Nanobody mutations against a probable bacterial nicotinate-nucleotide adenylyltransferase

Target sequence: MSRAVGVLGGAFNPPHLGHLLLAQAAIESLELDEIVLVPTGIAPHKRIDPEPGAKLRLEMVGRAVADEERMRASALEVDRDGPSFAYRTLELLADELPGSDLTFVMGADVAAGLRDWRRPERVLELARIAIAERPGLAHSDVDPVLAKLGARSGAAVVEMPALDVSSSMIRERIAKGRAVRWLVPDPVADLIAEHGLYGAGSPAAPAGARSSR

Starting nanobody: QVQLVESGGGLVQAGDSLRVSCAGSGFTFSIYAMGWFRQAPGKEREFVASIDYDDNIDYADSVRGRFTISRDNAESMMYLQMNSLKPEDTAVYYCAATRGPGEGYGYEEAYHYWGQGTQVTVSS

Structure prediction before any mutation:
């Protein structure tokens, strides 16, 4: 009896409604027993200034999903050195969850670039791919990539409403002193405020270089 | 067909500022993570700064507070504003790009595409 386990990677800086909706929709569309949210260990900051490191992002994810038994945060990438390649994350999860059927959940735009990942054939050996489609990027854009890499099947589709929320939009709102209620869970907003993240409560929060998005 | 071309390098004095640029073509800028690396003569190439597709930014400790990475997705440009330059900042500066999720963008092996580099020389 294998468990169906979804895997959702990301920076979660901060985690937000878009991540949670994707996770919930993946559980429903794929009939998952659980989904594991894996914060990346993006180069830990040796910090003099307040900035969320991987451990604080892990805590935010844990608080975001605390009330949902089918969702959990994993410290797997946070507790190790080196780059956070997807194939390695999946190897570690397979070792942690032997006999589970792993499905790697992502946006269609991410999956379309799969051939550019480190060891993409290994990713496909360890997990199936499920995608949330984007405007102009459907499973029909992803399935040829998967077939070329030797996948046994095309991508599964996670059905969800279109939702255009990003962590960078949320960080910008916080820096401007604007509310993020309804964009992040209240426990996440509380933790952001408690630690002064992203310029919360600061009149002179540093503005990062802005880019057009 | 992804292409990256750096520009804006040159010779400057210690304490000066300089901005280097990276022009991208053949891809949709907003869905890539991008970075700056540098290589001084006789040294290994080292990480300088990165910006992912969600604008998560990281810097090497040696440049934090002095350098600023940014990008303009509409113009397919990435920038590195370098302030308070020191002679040890002398290097060839490379831009790099990748679509890999959950990648360690402070590590050069995360990047699939590379430019040819632009020389920055800081004299005392």
């Amino acid at each position: 009896m294998s468990r169906a386990v979804g895997v959702l990677g990301g920076a979660f800086n901060p985690p937000h409604l878009g991540h949670l909706l994707l996770a919930q929709a993946a559980i429903e569309s794929l009939e998952l027993d659980e989904i594991v949210l894996v914060p990346t260990g993006i180069a830990p900051h040796k910090r003099i200034d307040p900035e969320p490191g991987a451990k604080l992002r892990l805590e935010m994810v844990g608080r975001a999903v605390a009330d949902e038994e089918r969702m959990r945060a994993s410290a797997l990438e946070v507790d190790r050195d080196g780059p956070s390649f997807a194939y390695r994350t999946l190897e570690l999860l397979a070792d942690e969850l032997p006999g589970s059927d792993l499905t790697f959940v992502m946006g269609a735009d991410v999956a379309a670039g799969l051939r550019d990942w480190r060891r993409p054939e290994r990713v496909l050996e360890l997990a199936r791919i499920a995608i949330a489609e984007r405007p102009g990027l459907a499973h029909s854009d992803v399935d040829p990539v998967l077939a070329k890499l030797g996948a046994r099947s095309g991508a599964a589709v996670v059905e969800m409403p279109a939702l255009d929320v990003s962590s960078s939009m949320i960080r910008e709102r916080i820096a401007k002193g604007r509310a993020v209620r309804w964009l992040v869970p209240d426990p996440v907003a509380d933790l952001i405020a408690e630690h002064g993240l992203y310029g919360a409560g600061s009149p002179a929060a540093p503005a990062g270089a802005r880019s057009s998005r | 067909q992804v292409q990256l071309v750096e520009s804006g390098g040159g010779l400057v004095q210690a304490g000066d500022s300089l901005r280097v640029s990276c022009a991208g073509s053949g891809f949709t800028f907003s869905i890539y993570a991008m970075g700056w690396f540098r290589q001084a003569p006789g040294k290994e190439r080292e990480f300088v700064a990165s910006i992912d597709y969600d604008d998560n930014i990281d810097y090497a400790d040696s440049v934090r507070g002095r350098f600023t990475i940014s990008r303009d997705n509409a113009e397919s440009m990435m920038y590195l504003q370098m302030n308070s330059l020191k002679p040890e900042d002398t290097a060839v500066y490379y831009c790099a790009a990748t679509r890999g999720p959950g990648e360690g963008y402070g590590y050069e092996e995360a990047y699939h595409y590379w430019g040819q580099g632009t020389q920055v020389t800081v004299s005392s």

The site spanned target loops around residues 40–50 and 82–85, and largely helical stretches around 109–118 and 166–171. Initially, the binder's CDR2 lay against target N13, H45, S167, S168 and R171, while CDR3 reached from target G82–F85 to D116–R118. Numbering is sequential along each chain, not by an antibody scheme. Nothing here was made or assayed, and all structures and binding effects are predictions. The baseline means the best design so far.

Step 1. The binder was mutated D to R at position 55 (CDR2) and R to A at position 99 (CDR3). D55 had touched target S168 and R171, while R99 had hydrogen-bonded to the target D109 backbone and contacted A112 and G113. The pair was predicted to boost binding and became the baseline. R55 kept the same contacts, A99 retained only target G113, and binder Y32 gained a hydrogen bond to target D116. The smaller alanine may have let CDR1 settle closer.

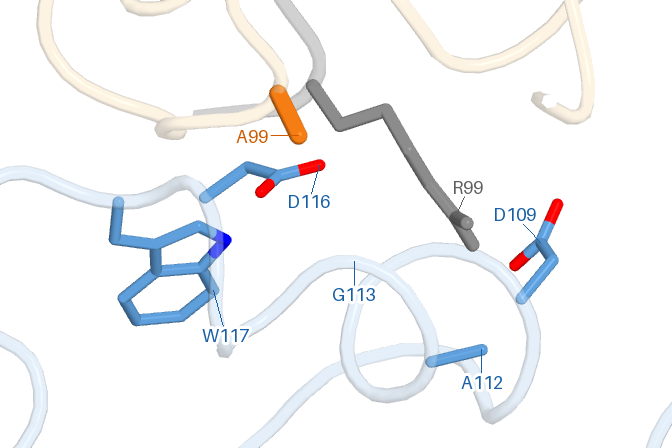
R to A at position 99 near target D109, G113 and D116, with the old side chain gray, the new one orange and target residues blue. These views use one predicted model apiece and draw its polar contacts as dashes; the text counts only contacts that most of the models share.

Step 2. The mutations were Y to F at position 32 (CDR1), which had hydrogen-bonded to target D116, and G to F at position 106 (CDR3), which had grazed target A43 and P44. This was a poorer predicted binder. F32 still touched target D116 but lacked the hydroxyl for that bond, and F106 gained little. The pose shifted, losing packing on target P44 and H45.

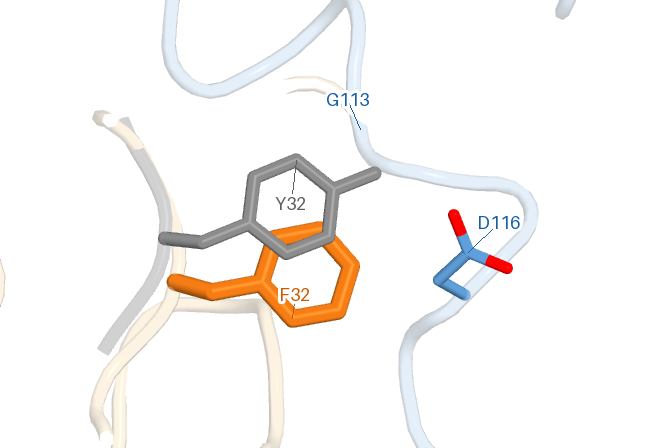
Y to F at position 32, beside target G113 and D116.

Step 3. CDR3 was changed G to A at position 102, formerly just brushing target S84, and Y to M at position 107, formerly against target A43, P44, G82 and P83. Predicted binding diminished. A102 reached target F85, but M107 kept only target G82 and P83, suggesting that methionine covered this surface less well than a ring.

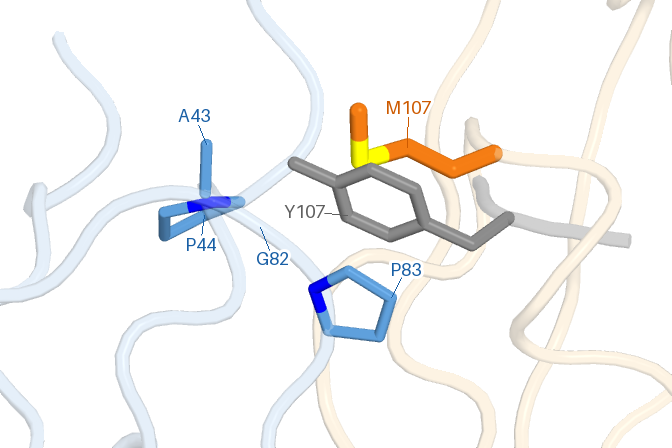
Y to M at position 107, with target A43, P44, G82 and P83.

Step 4. This step combined D to Q at position 58 (CDR2), G to I at position 100 and Y to H at position 107. The old residues had respectively contacted target H45, grazed target D116 and W117, and covered the target's P44/P83 patch. The combination was predicted to be severely damaging. No reliable pose emerged, leaving the cause unresolved.

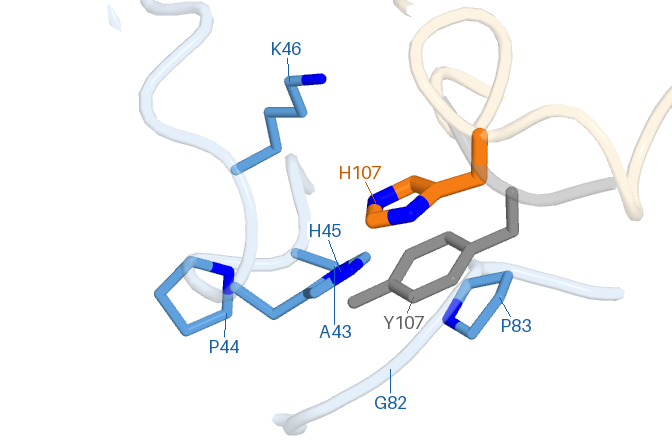
Y to H at position 107, near target P44, H45 and P83.

Step 5. Two tyrosines were replaced: Y to D at position 32, the partner of target D116, and Y to L at position 107, on the proline patch. The variant was a much poorer predicted binder and could not be placed with confidence. An aspartate facing target D116 could have been repulsive, though the leucine may also have contributed.

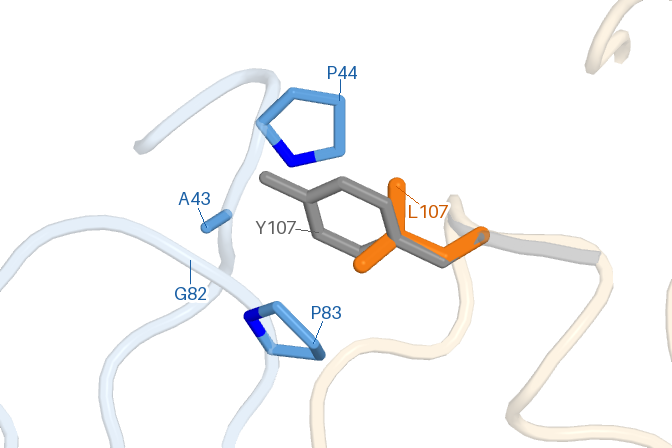
Y to L at position 107, overlaid on the earlier pose near target P44 and P83.

Step 6. The mutations were R to Q at position 55, T to K at position 98 and Y to I at position 107. R55 had contacted target S168 and R171, T98 had barely reached target D116, and Y107 had covered the proline patch. Predicted binding fell sharply. With no dependable pose, the effects could not be separated.

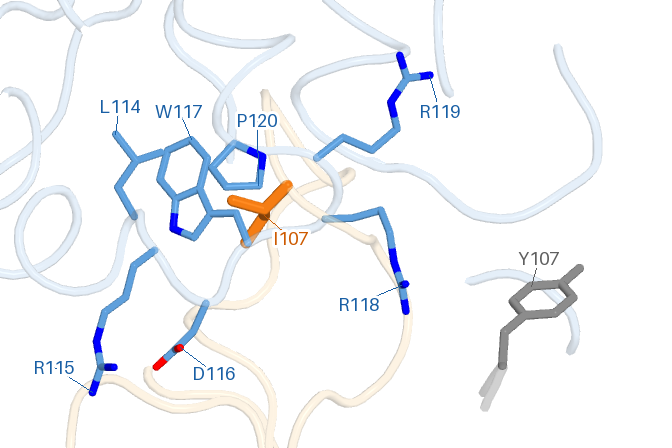
Y to I at position 107, overlaid on the earlier pose, with target D116, W117 and R118 drawn.

Step 7. A single mutation, G to Q at position 100, replaced a residue in faint contact with target D116 and W117. It was predicted to be damaging. Q100 packed on target F85 and W117 and hydrogen-bonded to the R118 backbone, while binder A110 lost target F85. These mostly added contacts did not explain the result; perhaps the loop needed glycine's flexibility.

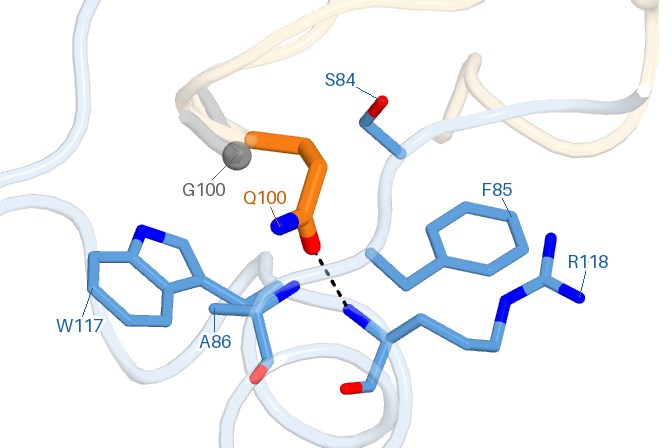
G to Q at position 100, among target F85, W117 and R118.

Step 8. CDR3 received E to S at position 103 and A to W at position 110. E103 had lain along target T40–I42 with a backbone bond to S84, and A110 had touched target F85. The pair was predicted to be tolerated, with no clear gain, and was not kept. S103 preserved the backbone bond but packed less, while W110 added target P83 and S84, so the effects may have cancelled.

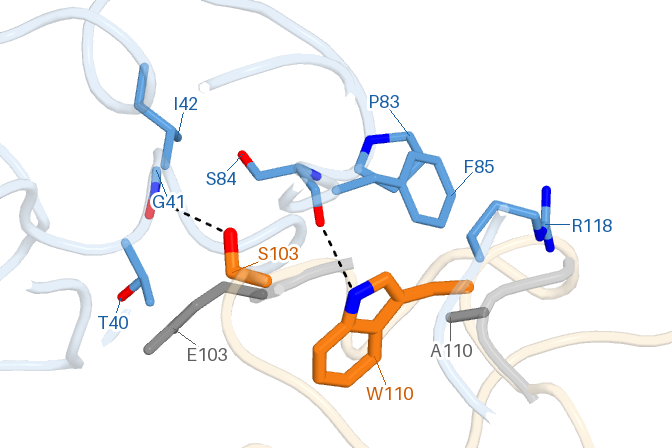
E to S at position 103 and A to W at position 110, with target T40–I42 and P83–F85.

Step 9. The mutations were I to R at position 57, G to P at position 102 and Y to P at position 113. I57 had shared a backbone bond with target D49, G102 had brushed target S84, and Y113 had hydrogen-bonded to target D116. Binding was predicted to diminish greatly, and no credible pose remained. Proline restricts the backbone and lacks an amide hydrogen, so either one could have distorted CDR3.

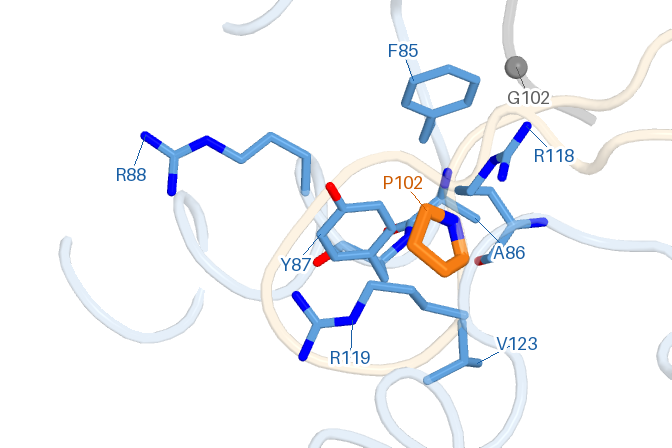
G to P at position 102, overlaid on the earlier pose, with target F85, A86 and R118.

Step 10. The only mutation was N to S at position 56, whose amide had hydrogen-bonded to target N13 and R171 and rested against I48. This was predicted to be highly damaging. The pose became uncertain, plausibly because serine was too short to bridge both polar partners.

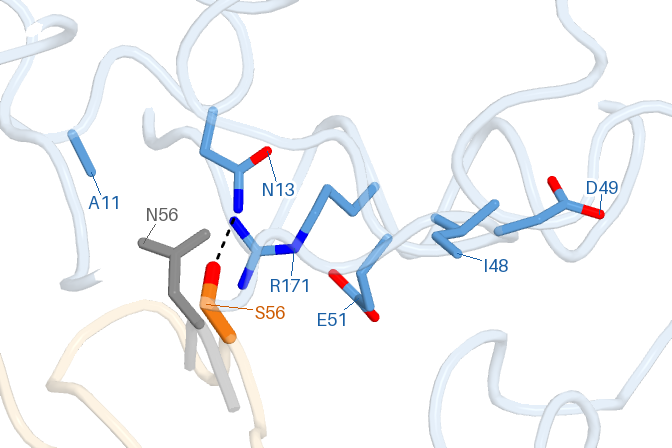
N to S at position 56, near target N13, I48 and R171.

Step 11. The binder was mutated G to S at position 102, next to target S84, and E to D at position 109, which had packed on target F85 and bonded through its backbone to R118. The result was a poorer predicted binder. S102 hydrogen-bonded to the target S84 backbone, but the shorter aspartate lost target F85, a possible cause.

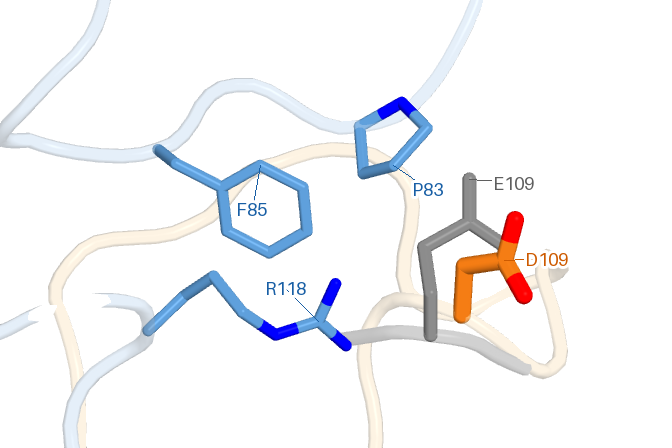
E to D at position 109, with target P83, F85 and R118.

Step 12. CDR3 took E to Q at position 103, Y to A at position 105 and H to N at position 112. E103 had contacted target T40–I42 and S84, Y105 had no consistent partner, and H112 had rested on target D116. Together they were predicted to be advantageous and formed the new baseline. Q103 moved to target F85, A105 stayed free, and N112 only grazed target D116. The thinner contacts did not account for the gain.

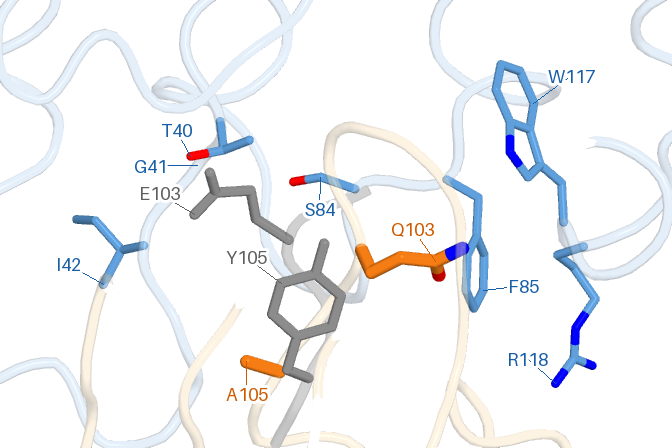
E to Q at position 103 and Y to A at position 105, with target T40–I42, S84 and F85.

Step 13. The mutations were I to L at position 31, against target D109, and D to S at position 54, which had hydrogen-bonded to target S168, touched S167 and formed a salt bridge with R171. Predicted binding dropped steeply. L31 added target A112, whereas S54 hardly reached even target S168. Losing the carboxylate's network was the likelier cause.

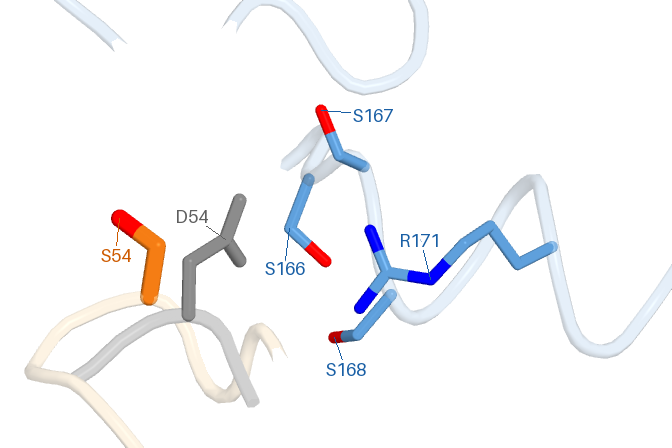
D to S at position 54, beside target S167, S168 and R171.

Step 14. A to E at position 99 replaced a methyl group resting on target D116. This gave a far poorer predicted binder. E99 contacted target G113 and D116, placing two negative charges together, which probably destabilized the interface. Binder P101 also lost target F104.

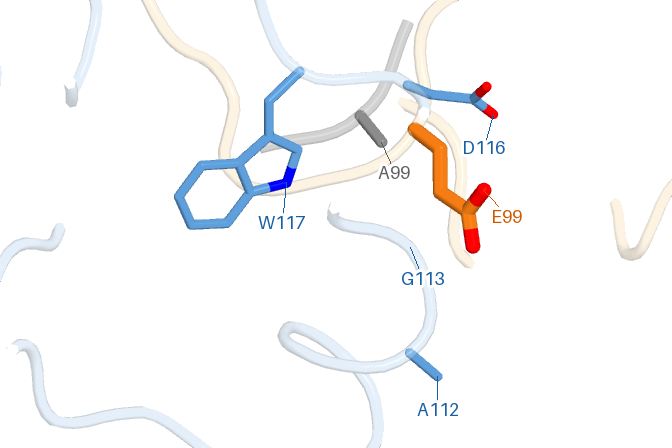
A to E at position 99, near target G113 and D116.

Step 15. This step paired D to L at position 54, the salt-bridge partner of target R171, with Y to A at position 107, then on target G82 and P83. The predicted damage was severe, with no trustworthy pose. Removing a polar anchor and a ring together probably left too little to orient the binder.

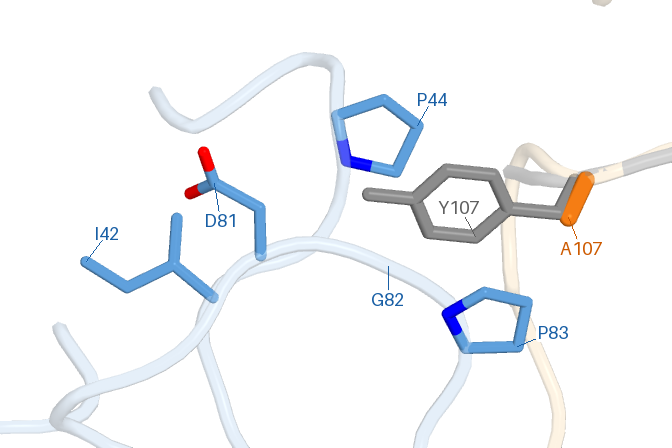
Y to A at position 107, overlaid on the earlier pose near target G82 and P83.

Step 16. The mutations were R to N at position 55, which had touched target S168 and R171, and Y to R at position 107, on target G82 and P83. They were predicted to diminish binding. N55 kept only its backbone bond to target R171, and R107 only target P83, so reduced packing at either site could have been responsible.

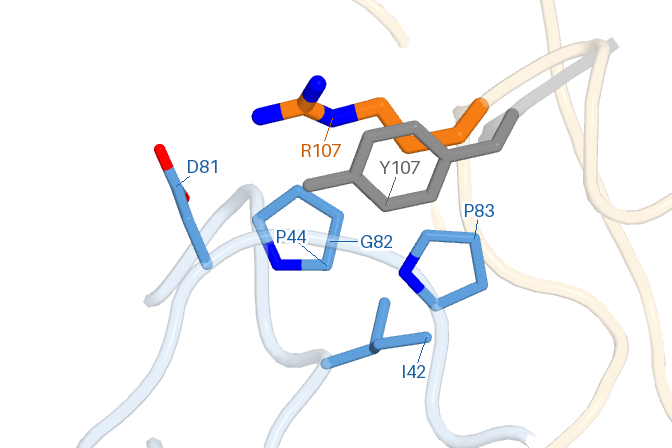
Y to R at position 107, with target P44, G82 and P83.

Step 17. The binder received I to R at position 57, A to V at position 99 and P to A at position 101. I57 had skimmed target I48, A99 had touched target D116, and P101 had packed on target F104 and W117. The set was predicted to be damaging. The pose moved, R57 found no stable partner, and V99 added target W117. A101 lost both aromatic contacts, which may have outweighed that addition.

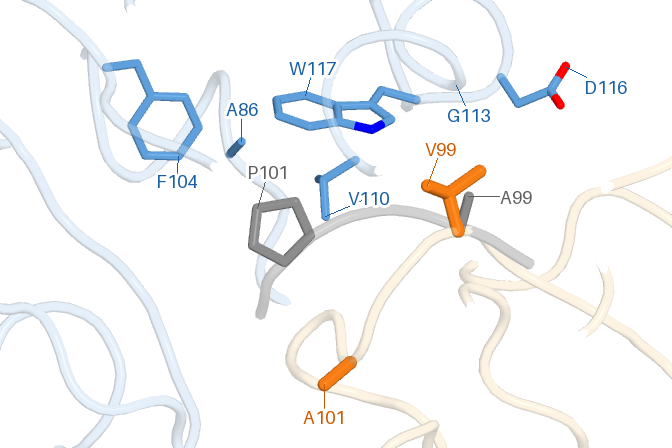
A to V at position 99 and P to A at position 101, with target F104, D116 and W117.

Step 18. D to L at position 58 replaced a residue only loosely touching target A43, H45 and I48. It was predicted to boost binding and was kept. L58 packed on target A43 and I48, and binder I57 regained its backbone bond with target D49. A nonpolar side chain apparently suited this hydrophobic spot better than a carboxylate.

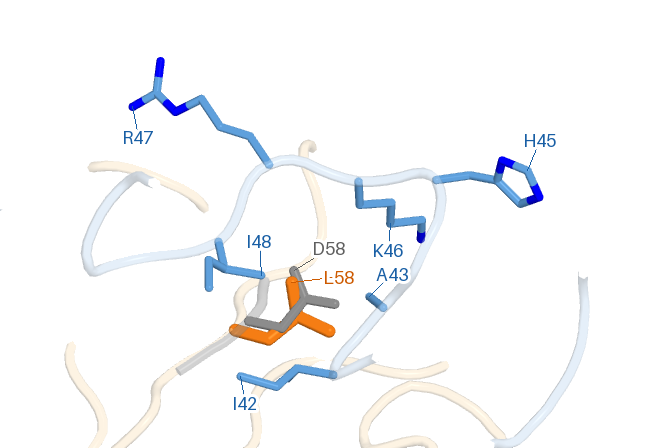
D to L at position 58, near target A43, H45 and I48.

The best design carried R55, L58, A99, Q103, A105 and N112. It was a far better predicted binder than the start, with a moderately confident interface.

Final nanobody: QVQLVESGGGLVQAGDSLRVSCAGSGFTFSIYAMGWFRQAPGKEREFVASIDYDRNILYADSVRGRFTISRDNAESMMYLQMNSLKPEDTAVYYCAATAGPGQGAGYEEAYNYWGQGTQVTVSS

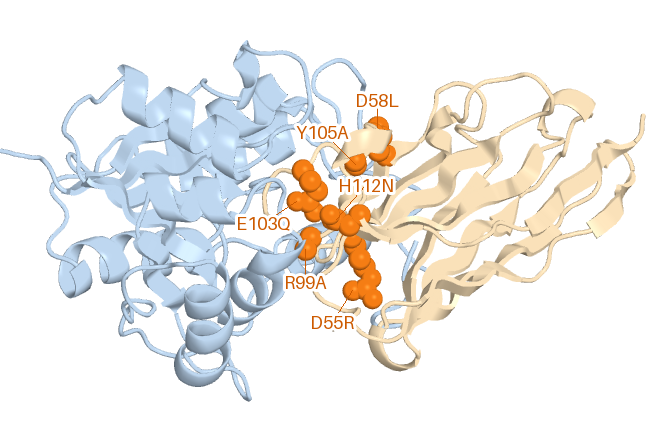
The final complex, with the target pale blue, the binder pale orange and side chains differing from the start as orange spheres.

The predictions favored a polar anchor in CDR2, with binder N56 bridging target N13 and R171, and binder D54 engaging target S167, S168 and R171. Beside it, they favored a hydrophobic residue at position 58 against target A43 and I48. Around target D116, the preferred arrangement was hydrogen-bonding tyrosines at binder positions 32 and 113 and a small, uncharged residue at 99. Binder P101 against target F104 and W117, and binder Y107 on target G82 and P83, supplied ring packing. Every variant lacking Y107 fared worse, although each carried other mutations, a caveat that also applied to positions 32, 54, 101 and 113. The clearest changes to avoid, each tried alone, were shortening position 56 to serine, placing an acid at 99 and replacing glycine at 100 with glutamine.